Edits to a minibinder against a gammaproteobacterial response regulator

The starting design was an 87-residue minibinder that sat with its sheet, a loop and its first helix against a response regulator from Gammaproteobacteria. All structures and binding outcomes here were computed, not measured.

Target: MKKILIIEDDDFKAQSLRDVFSTQSHDYHVTHVGALSEAISEINENEYFLILVDMAIPSHPSKVGGGSPISLLTGGIDILLELQYLGRSDPCIVVTQYPDIEISQGFYGLDEAPAVLNSELGCSVLACIKYDDENNEWEKQLSEILIKL

Starting design: MSSERYEIVRVERDGDGVAFVEIRVKVSPEEFRRLKRAAKEALRDVPDAFVVVSPAPGGFLRLRIFVFSSSKDEALELALRVLEEVL

The predicted pose of the binder on its target:
């Protein structure tokens, strides 16, 4: 009965994230969206036990036979700002393939990014985790955070 | 285009027919929440559009307006109407 939102446009990464919750002994309900427009709709309509946020996401879902949607390199920050606007406290974890995050025209490593997101933007995240499909370090980090929730 | 209060940063259209307008608006800190609310309200009755409002360095607000099935000119006109309503 714990609702999870995964915001991620890469299907392989999204499945890898989903698998973390299907191998746990808890009863999780996972919702996956791949675009900023869908993510904003979901967070306006529902509250979540945990939200996994990728930084780089498209503005909207791709149409079959259409071109590429506009890519938003820091679209994940917009999701965090929307939660702040709504006065929400849903726990959030950033899961990104990049070694740093652009915040207010500065670039910050993933270890320092949560503090900067808070001090510069008033956004709260539990952690920023680097995803890498060549190893399972991100999975270990995510699982350790889940145990503490 | 641009003025002293705002700058049109980007006007694009993607392969799905979604037009995108990015605007940087000069705002005071106490105006941010009012302008965010006003921008969302201005688009309330436009079902084919949505806006993302975020802070930007130097006392600016970043408005990004996405309009489905739209030309760049139509999206720009909508964006300018939103600016007239919120500024």
């Amino acid at each position: 009965m714990k609702k999870i939102l995964i915001i991620e446009d890469d299907d392989f990464k999204a499945q890898s994230l989903r698998d973390v919750f299907s191998t746990q002994s808890h009863d999780y309900h996972v919702t996956h969206v791949g675009a900023l427009s869908e993510a904003i709709s979901e967070i306006n309509e529902n509250e979540y036990f945990l939200i996994l946020v990728d930084m780089a996401i498209p503005s909207h879902p791709s149409k079959v036979g259409g071109g590429s949607p506009i890519s938003l390199l820091t679209g994940g920050i917009d999701i965090l700002l929307e939660l702040q606007y709504l006065g929400r406290s849903d726990p959030c974890i950033v899961v990104t393939q990049y070694p740093d995050i652009e915040i207010s025209q500065g670039f910050y490593g993933l270890d320092e990014a949560p503090a900067v997101l808070n001090s510069e933007l008033g956004c709260s995240v539990l952690a920023c985790i680097k995803y890498d499909d060549e190893n399972n370090e991100w999975e270990k980090q995510l699982s350790e955070i889940l145990i503490k929730l | 285009m641009s003025s002293e209060r705002y700058e049109i940063v980007r006007v694009e259209r993607d392969g799905d027919g979604v037009a995108f307008v990015e605007i940087r608006v000069k705002v005071s800190p106490e105006e941010f929440r009012r302008l965010k609310r006003a921008a969302k309200e201005a688009l309330r009755d436009v079902p084919d559009a949505f806006v993302v409002v975020s802070p930007a360095p130097g006392g600016f607000l970043r408005l990004r307006i996405f309009v489905f099935s739209s030309s760049k000119d139509e999206a720009l006109e909508l964006a300018l109407r939103v600016l007239e309503e919120v500024l």

On the binder's sheet, F66 lay against target S59, I70 and L72, F20 against target I70, F50 against target S37, and V18 and F68 against target H60. Binder residues 14 to 16 hydrogen-bonded to the target loop carrying H60. On the binder's helix, K36 and K40 formed salt bridges with target E82.

Each design was made from, and compared with, the best so far, called the reference. Residues belong to the binder unless marked as the target's.

Design 1. The edits were F to E at position 20 and F to G at position 66; predicted binding was diminished. Both rings had rested on target I70, and the variant could not be placed reliably. Replacing them with a charge and a bare backbone probably removed useful nonpolar surface.

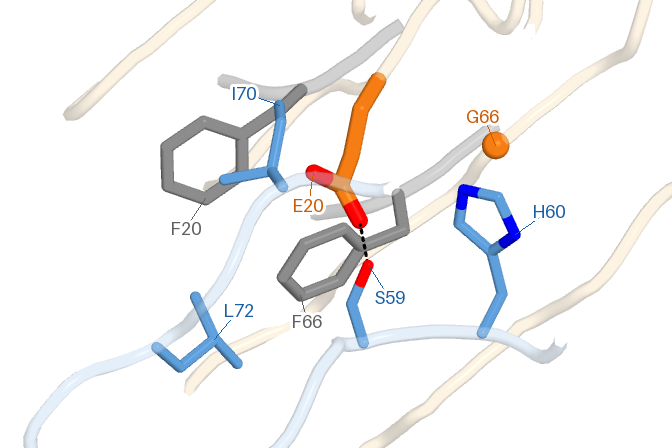
Edits F to E at position 20 and F to G at position 66, with old side chains gray, new ones orange, and target S59, H60, I70 and L72 blue. Each close-up shows one of several predicted models, with close polar atoms joined by dashes; the text goes by what most predictions agree on, which may be fewer bonds.

Design 2. The variant with F to R at position 50 and F to Y at position 66 was predicted to bind worse. F50 had met target S37, and F66 target S59, I70 and L72. No dependable pose emerged. Added polarity may have suited this face poorly, although the two edits' effects could not be separated.

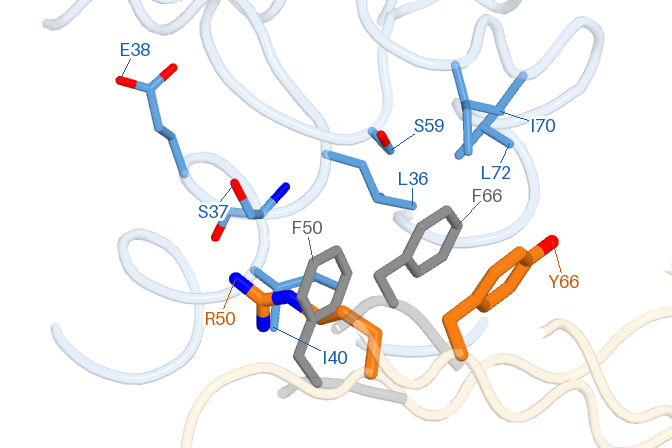
Edits F to R at position 50 and F to Y at position 66, overlaid on the reference pose near target S37, S59, I70 and L72.

Design 3. The effect of D to M at position 14 and F to M at position 66 was predicted to be weaker binding. The variant's placement was uncertain. Methionine can reproduce neither the hydrogen bonds from D14 to target H60 and the target I70 backbone nor the flat ring of F66, so either loss may have mattered.

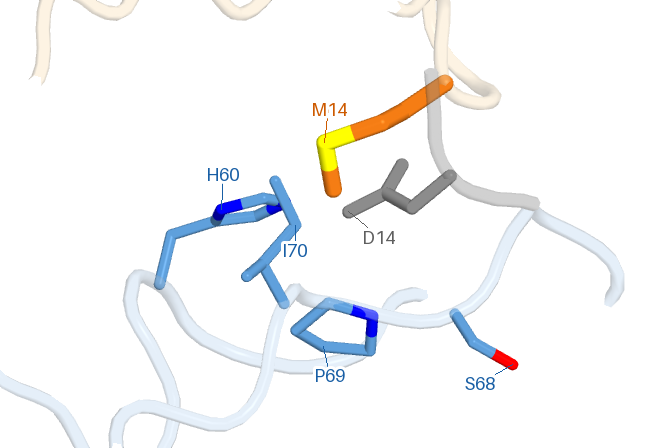
Edit D to M at position 14, with target H60, S68, P69 and I70.

Design 4. Setting S to A at position 54 and F to L at position 66 against the reference, the predicted advantage went to the reference. S54 had only grazed target D78 and L81, whereas F66 had packed on the target loop. Leucine may have covered that loop less well, but the pose was unresolved and neither edit was tested alone.

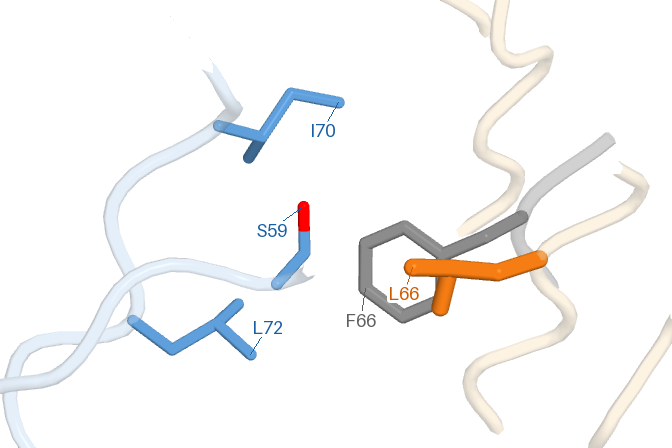
Edit F to L at position 66, with target S59, I70 and L72.

Design 5. Following E to D at position 41, predicted binding was essentially unaltered. Neither acid held a steady contact with the target from this helix position, which probably explained the tie. The starting design remained the reference.

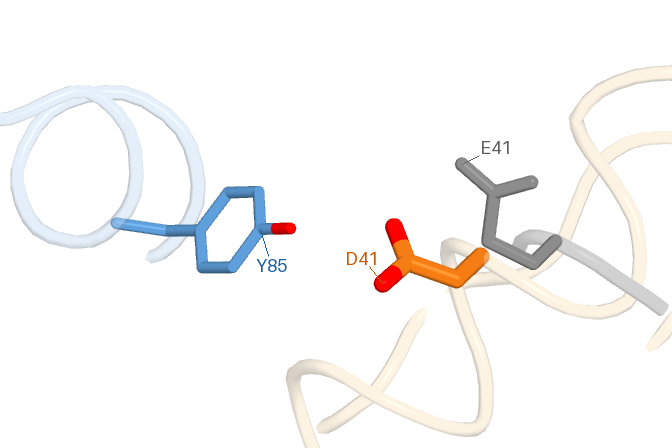
Edit E to D at position 41, with target Y85.

Design 6. The edit was K to R at position 40; predicted binding was greatly enhanced. Arginine kept the salt bridge to target E82 and added a hydrogen bond to target N44, plausibly because its broad guanidinium group can serve two partners. Along the same helix, F32 gained packing on target L81 and R33 engaged target Y85, while on the sheet V52 lost target L36. This design became the reference.

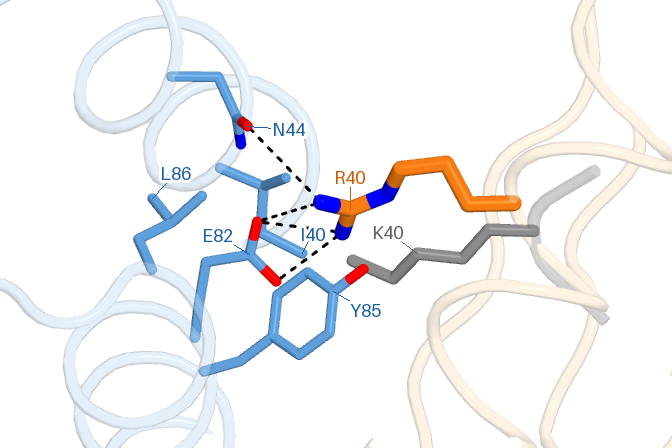
Edit K to R at position 40, with target N44, E82 and Y85.

Design 7. The variant with D to N at position 48 was predicted to bind far worse. D48 lay in a loop without a lasting target contact, yet the variant had no trustworthy pose. The contacts did not explain this result.

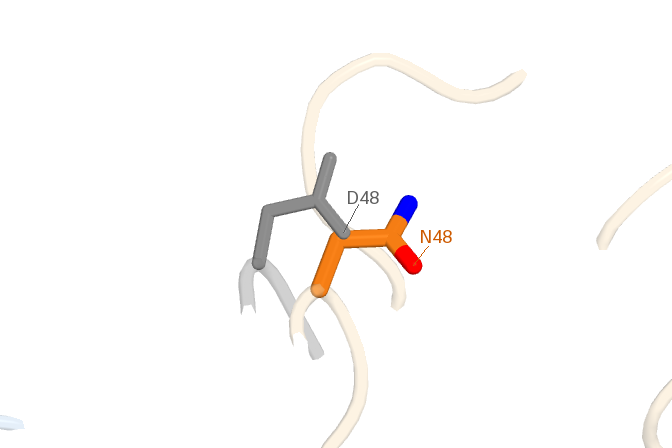
Edit D to N at position 48, with no target residue near enough to draw.

Design 8. The effect of D to Q at position 16 and F to T at position 50 was expected to be much weaker binding. D16 had hydrogen-bonded to target H60 and the target G67 backbone, and F50 had covered target L36 and S37. With no clear pose, altered loop bonding and threonine's smaller surface both remained possible causes.

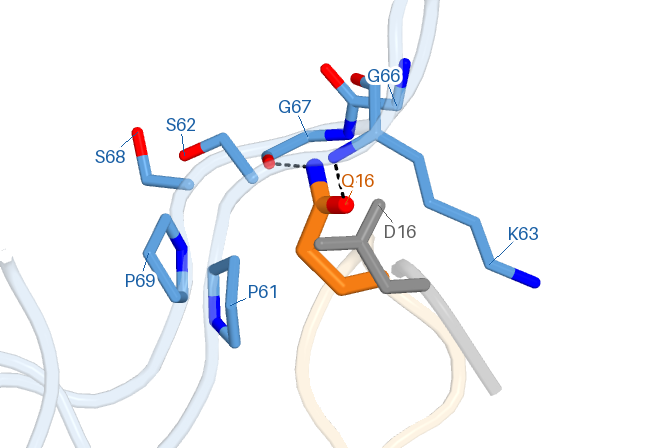
Edit D to Q at position 16, with target K63, G66 and G67.

Design 9. For R to L at position 33 and R to F at position 37 versus the reference, a large predicted advantage went to the variant. Both arginines had leaned on target Y85, with R33 also bonding to the backbone of target Q84 and Y85. In a shifted pose, L33 and F32 met target L121, and F37 lay across target L81, Q84 and Y85. This largely nonpolar packing apparently outweighed lost hydrogen bonds, including those from D14 to target I70 and D16 to target H60. Both edits were carried into the new reference, their separate shares unknown.

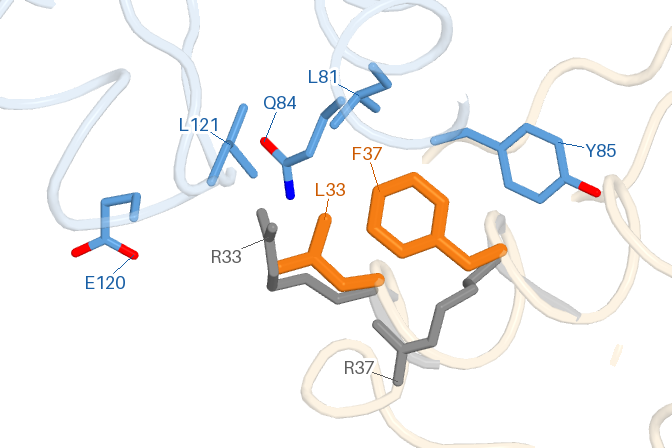
Edits R to L at position 33 and R to F at position 37, with the old binder overlaid on the new pose near target L81, Q84, Y85 and L121.

Design 10. Following F to Y at position 68, modelled binding was about the same. F68 had packed on target S37 and H60, whereas tyrosine only brushed these and target P61. Close packing here appeared dispensable, and the reference kept F68.

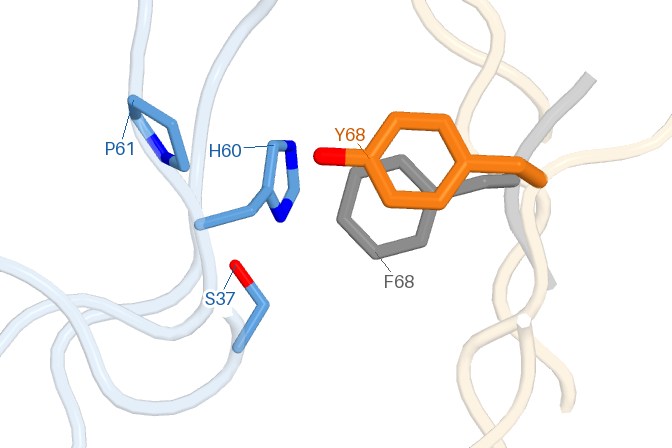
Edit F to Y at position 68, with target S37, H60 and P61.

Design 11. The edit was E to P at position 41; predicted binding was sharply diminished. In the current reference, E41 hydrogen-bonded to target Y85, and the variant found no convincing pose. Proline cannot make that bond, and because aspartate had been tolerated earlier, disruption of the helix was also a plausible cause.

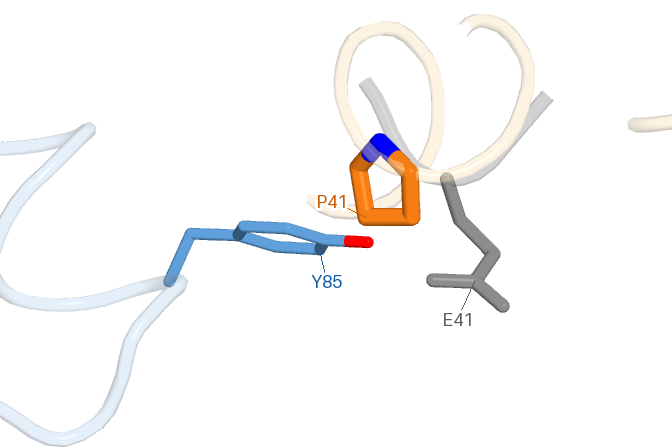
Edit E to P at position 41, overlaid on the reference pose near target Y85.

Design 12. The variant with G to A at position 15 and D to S at position 16 was predicted to bind about as well. A15 packed on target G66, which glycine had scarcely reached. S16 gave up the hydrogen bonds to the backbone of target K63 and G67 and merely skimmed target H60. The changes may have offset each other or both been minor, and neither was kept.

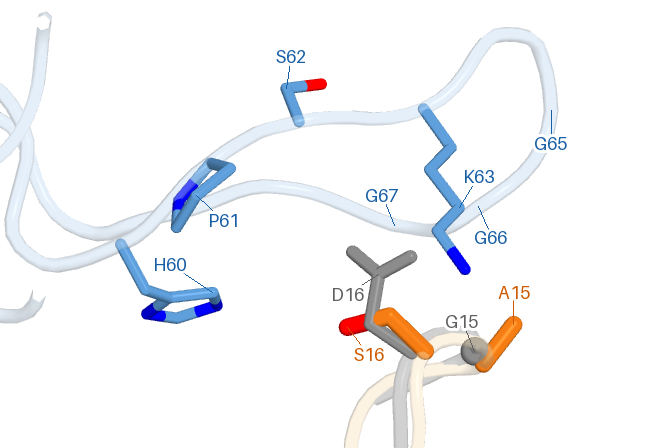
Edits G to A at position 15 and D to S at position 16, with target H60, K63, G66 and G67.

Design 13. The effect of L to Q at position 33 was computed to be much weaker binding. L33 had packed on target L121, and the variant could not be positioned with confidence. A polar amide was probably a poor partner for that leucine.

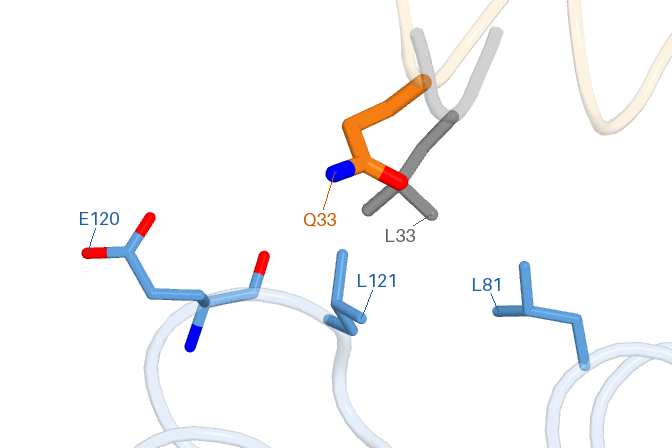
Edit L to Q at position 33, overlaid on the reference pose near target L81, E120 and L121.

Design 14. Comparing D to S at position 16 plus F to Q at position 66 with the reference, predicted binding favored the reference. The pose moved: S16 met target P69, Q66 hydrogen-bonded to target S59 and H60, D14 lost its bond to target H60, and F32 left target L81. Serine had been tolerated in design 12, which suggested, without proving, that the new bonds did not replace the ring's packing on target S59 and I70.

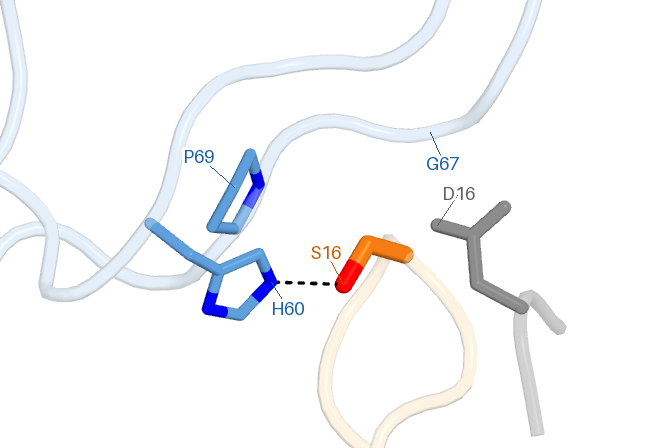
Edit D to S at position 16, with the old binder overlaid on the new pose near target H60, G67 and P69.

Design 15. Following D to L at position 16 and F to V at position 37, predicted binding was greatly reduced. L16 packed on target K63 and G66 but lacked aspartate's bonds to the target backbone. V37 hardly reached target Y85, where F37 had spanned target L81, Q84 and Y85. Either loss could have contributed.

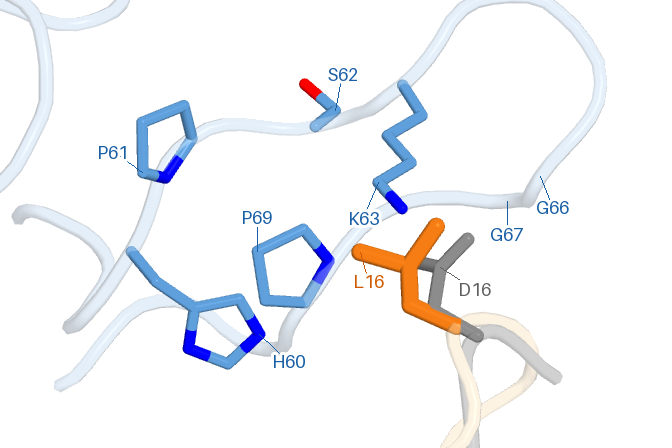
Edit D to L at position 16, with the old binder overlaid on the new pose near target K63, G66 and G67.

Design 16. The edit was R to W at position 40; predicted binding was strongly diminished. Tryptophan still packed on target E82 and Y85, but a hydrogen bond replaced the salt bridge to target E82. Both lysine and arginine had formed that bridge, so the positive charge probably mattered.

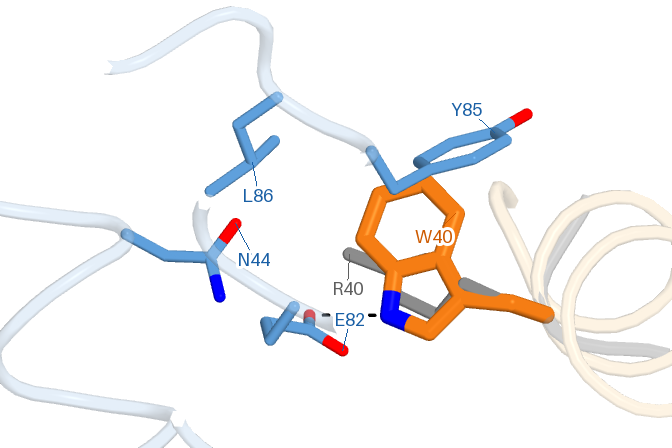
Edit R to W at position 40, with target N44, E82, Y85 and L86.

Design 9 was the best overall, with a confidently modelled interface and far better predicted binding than the start. It carried R to L at position 33, R to F at position 37 and K to R at position 40.

Final design: MSSERYEIVRVERDGDGVAFVEIRVKVSPEEFLRLKFAAREALRDVPDAFVVVSPAPGGFLRLRIFVFSSSKDEALELALRVLEEVL

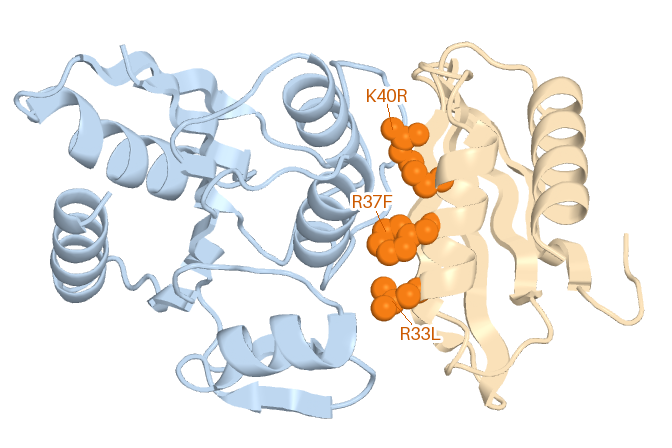
The final complex, with the target pale blue, the binder pale orange and side chains that differ from the start as orange spheres.

On the binder's helix, the predictions favored nonpolar side chains over target L81, Y85 and L121, supplied by F32, L33 and F37. Beside them, they favored positive charge facing the target's acids: K36 paired with target D78, and at position 40, opposite target E82, arginine outperformed lysine and tryptophan.

On the sheet, they favored keeping F50 over target L36, S37 and I40, and F66 over target S59 and I70, although these rings were only ever replaced alongside other edits. D14 and D16 supplied hydrogen bonds to the target loop. Position 68 accepted tyrosine, and position 16 accepted serine when paired with A15. The predictions disfavored glutamine at position 33, loss of the charge at position 40, proline at helix position 41 and, for unexplained reasons, asparagine in place of D48.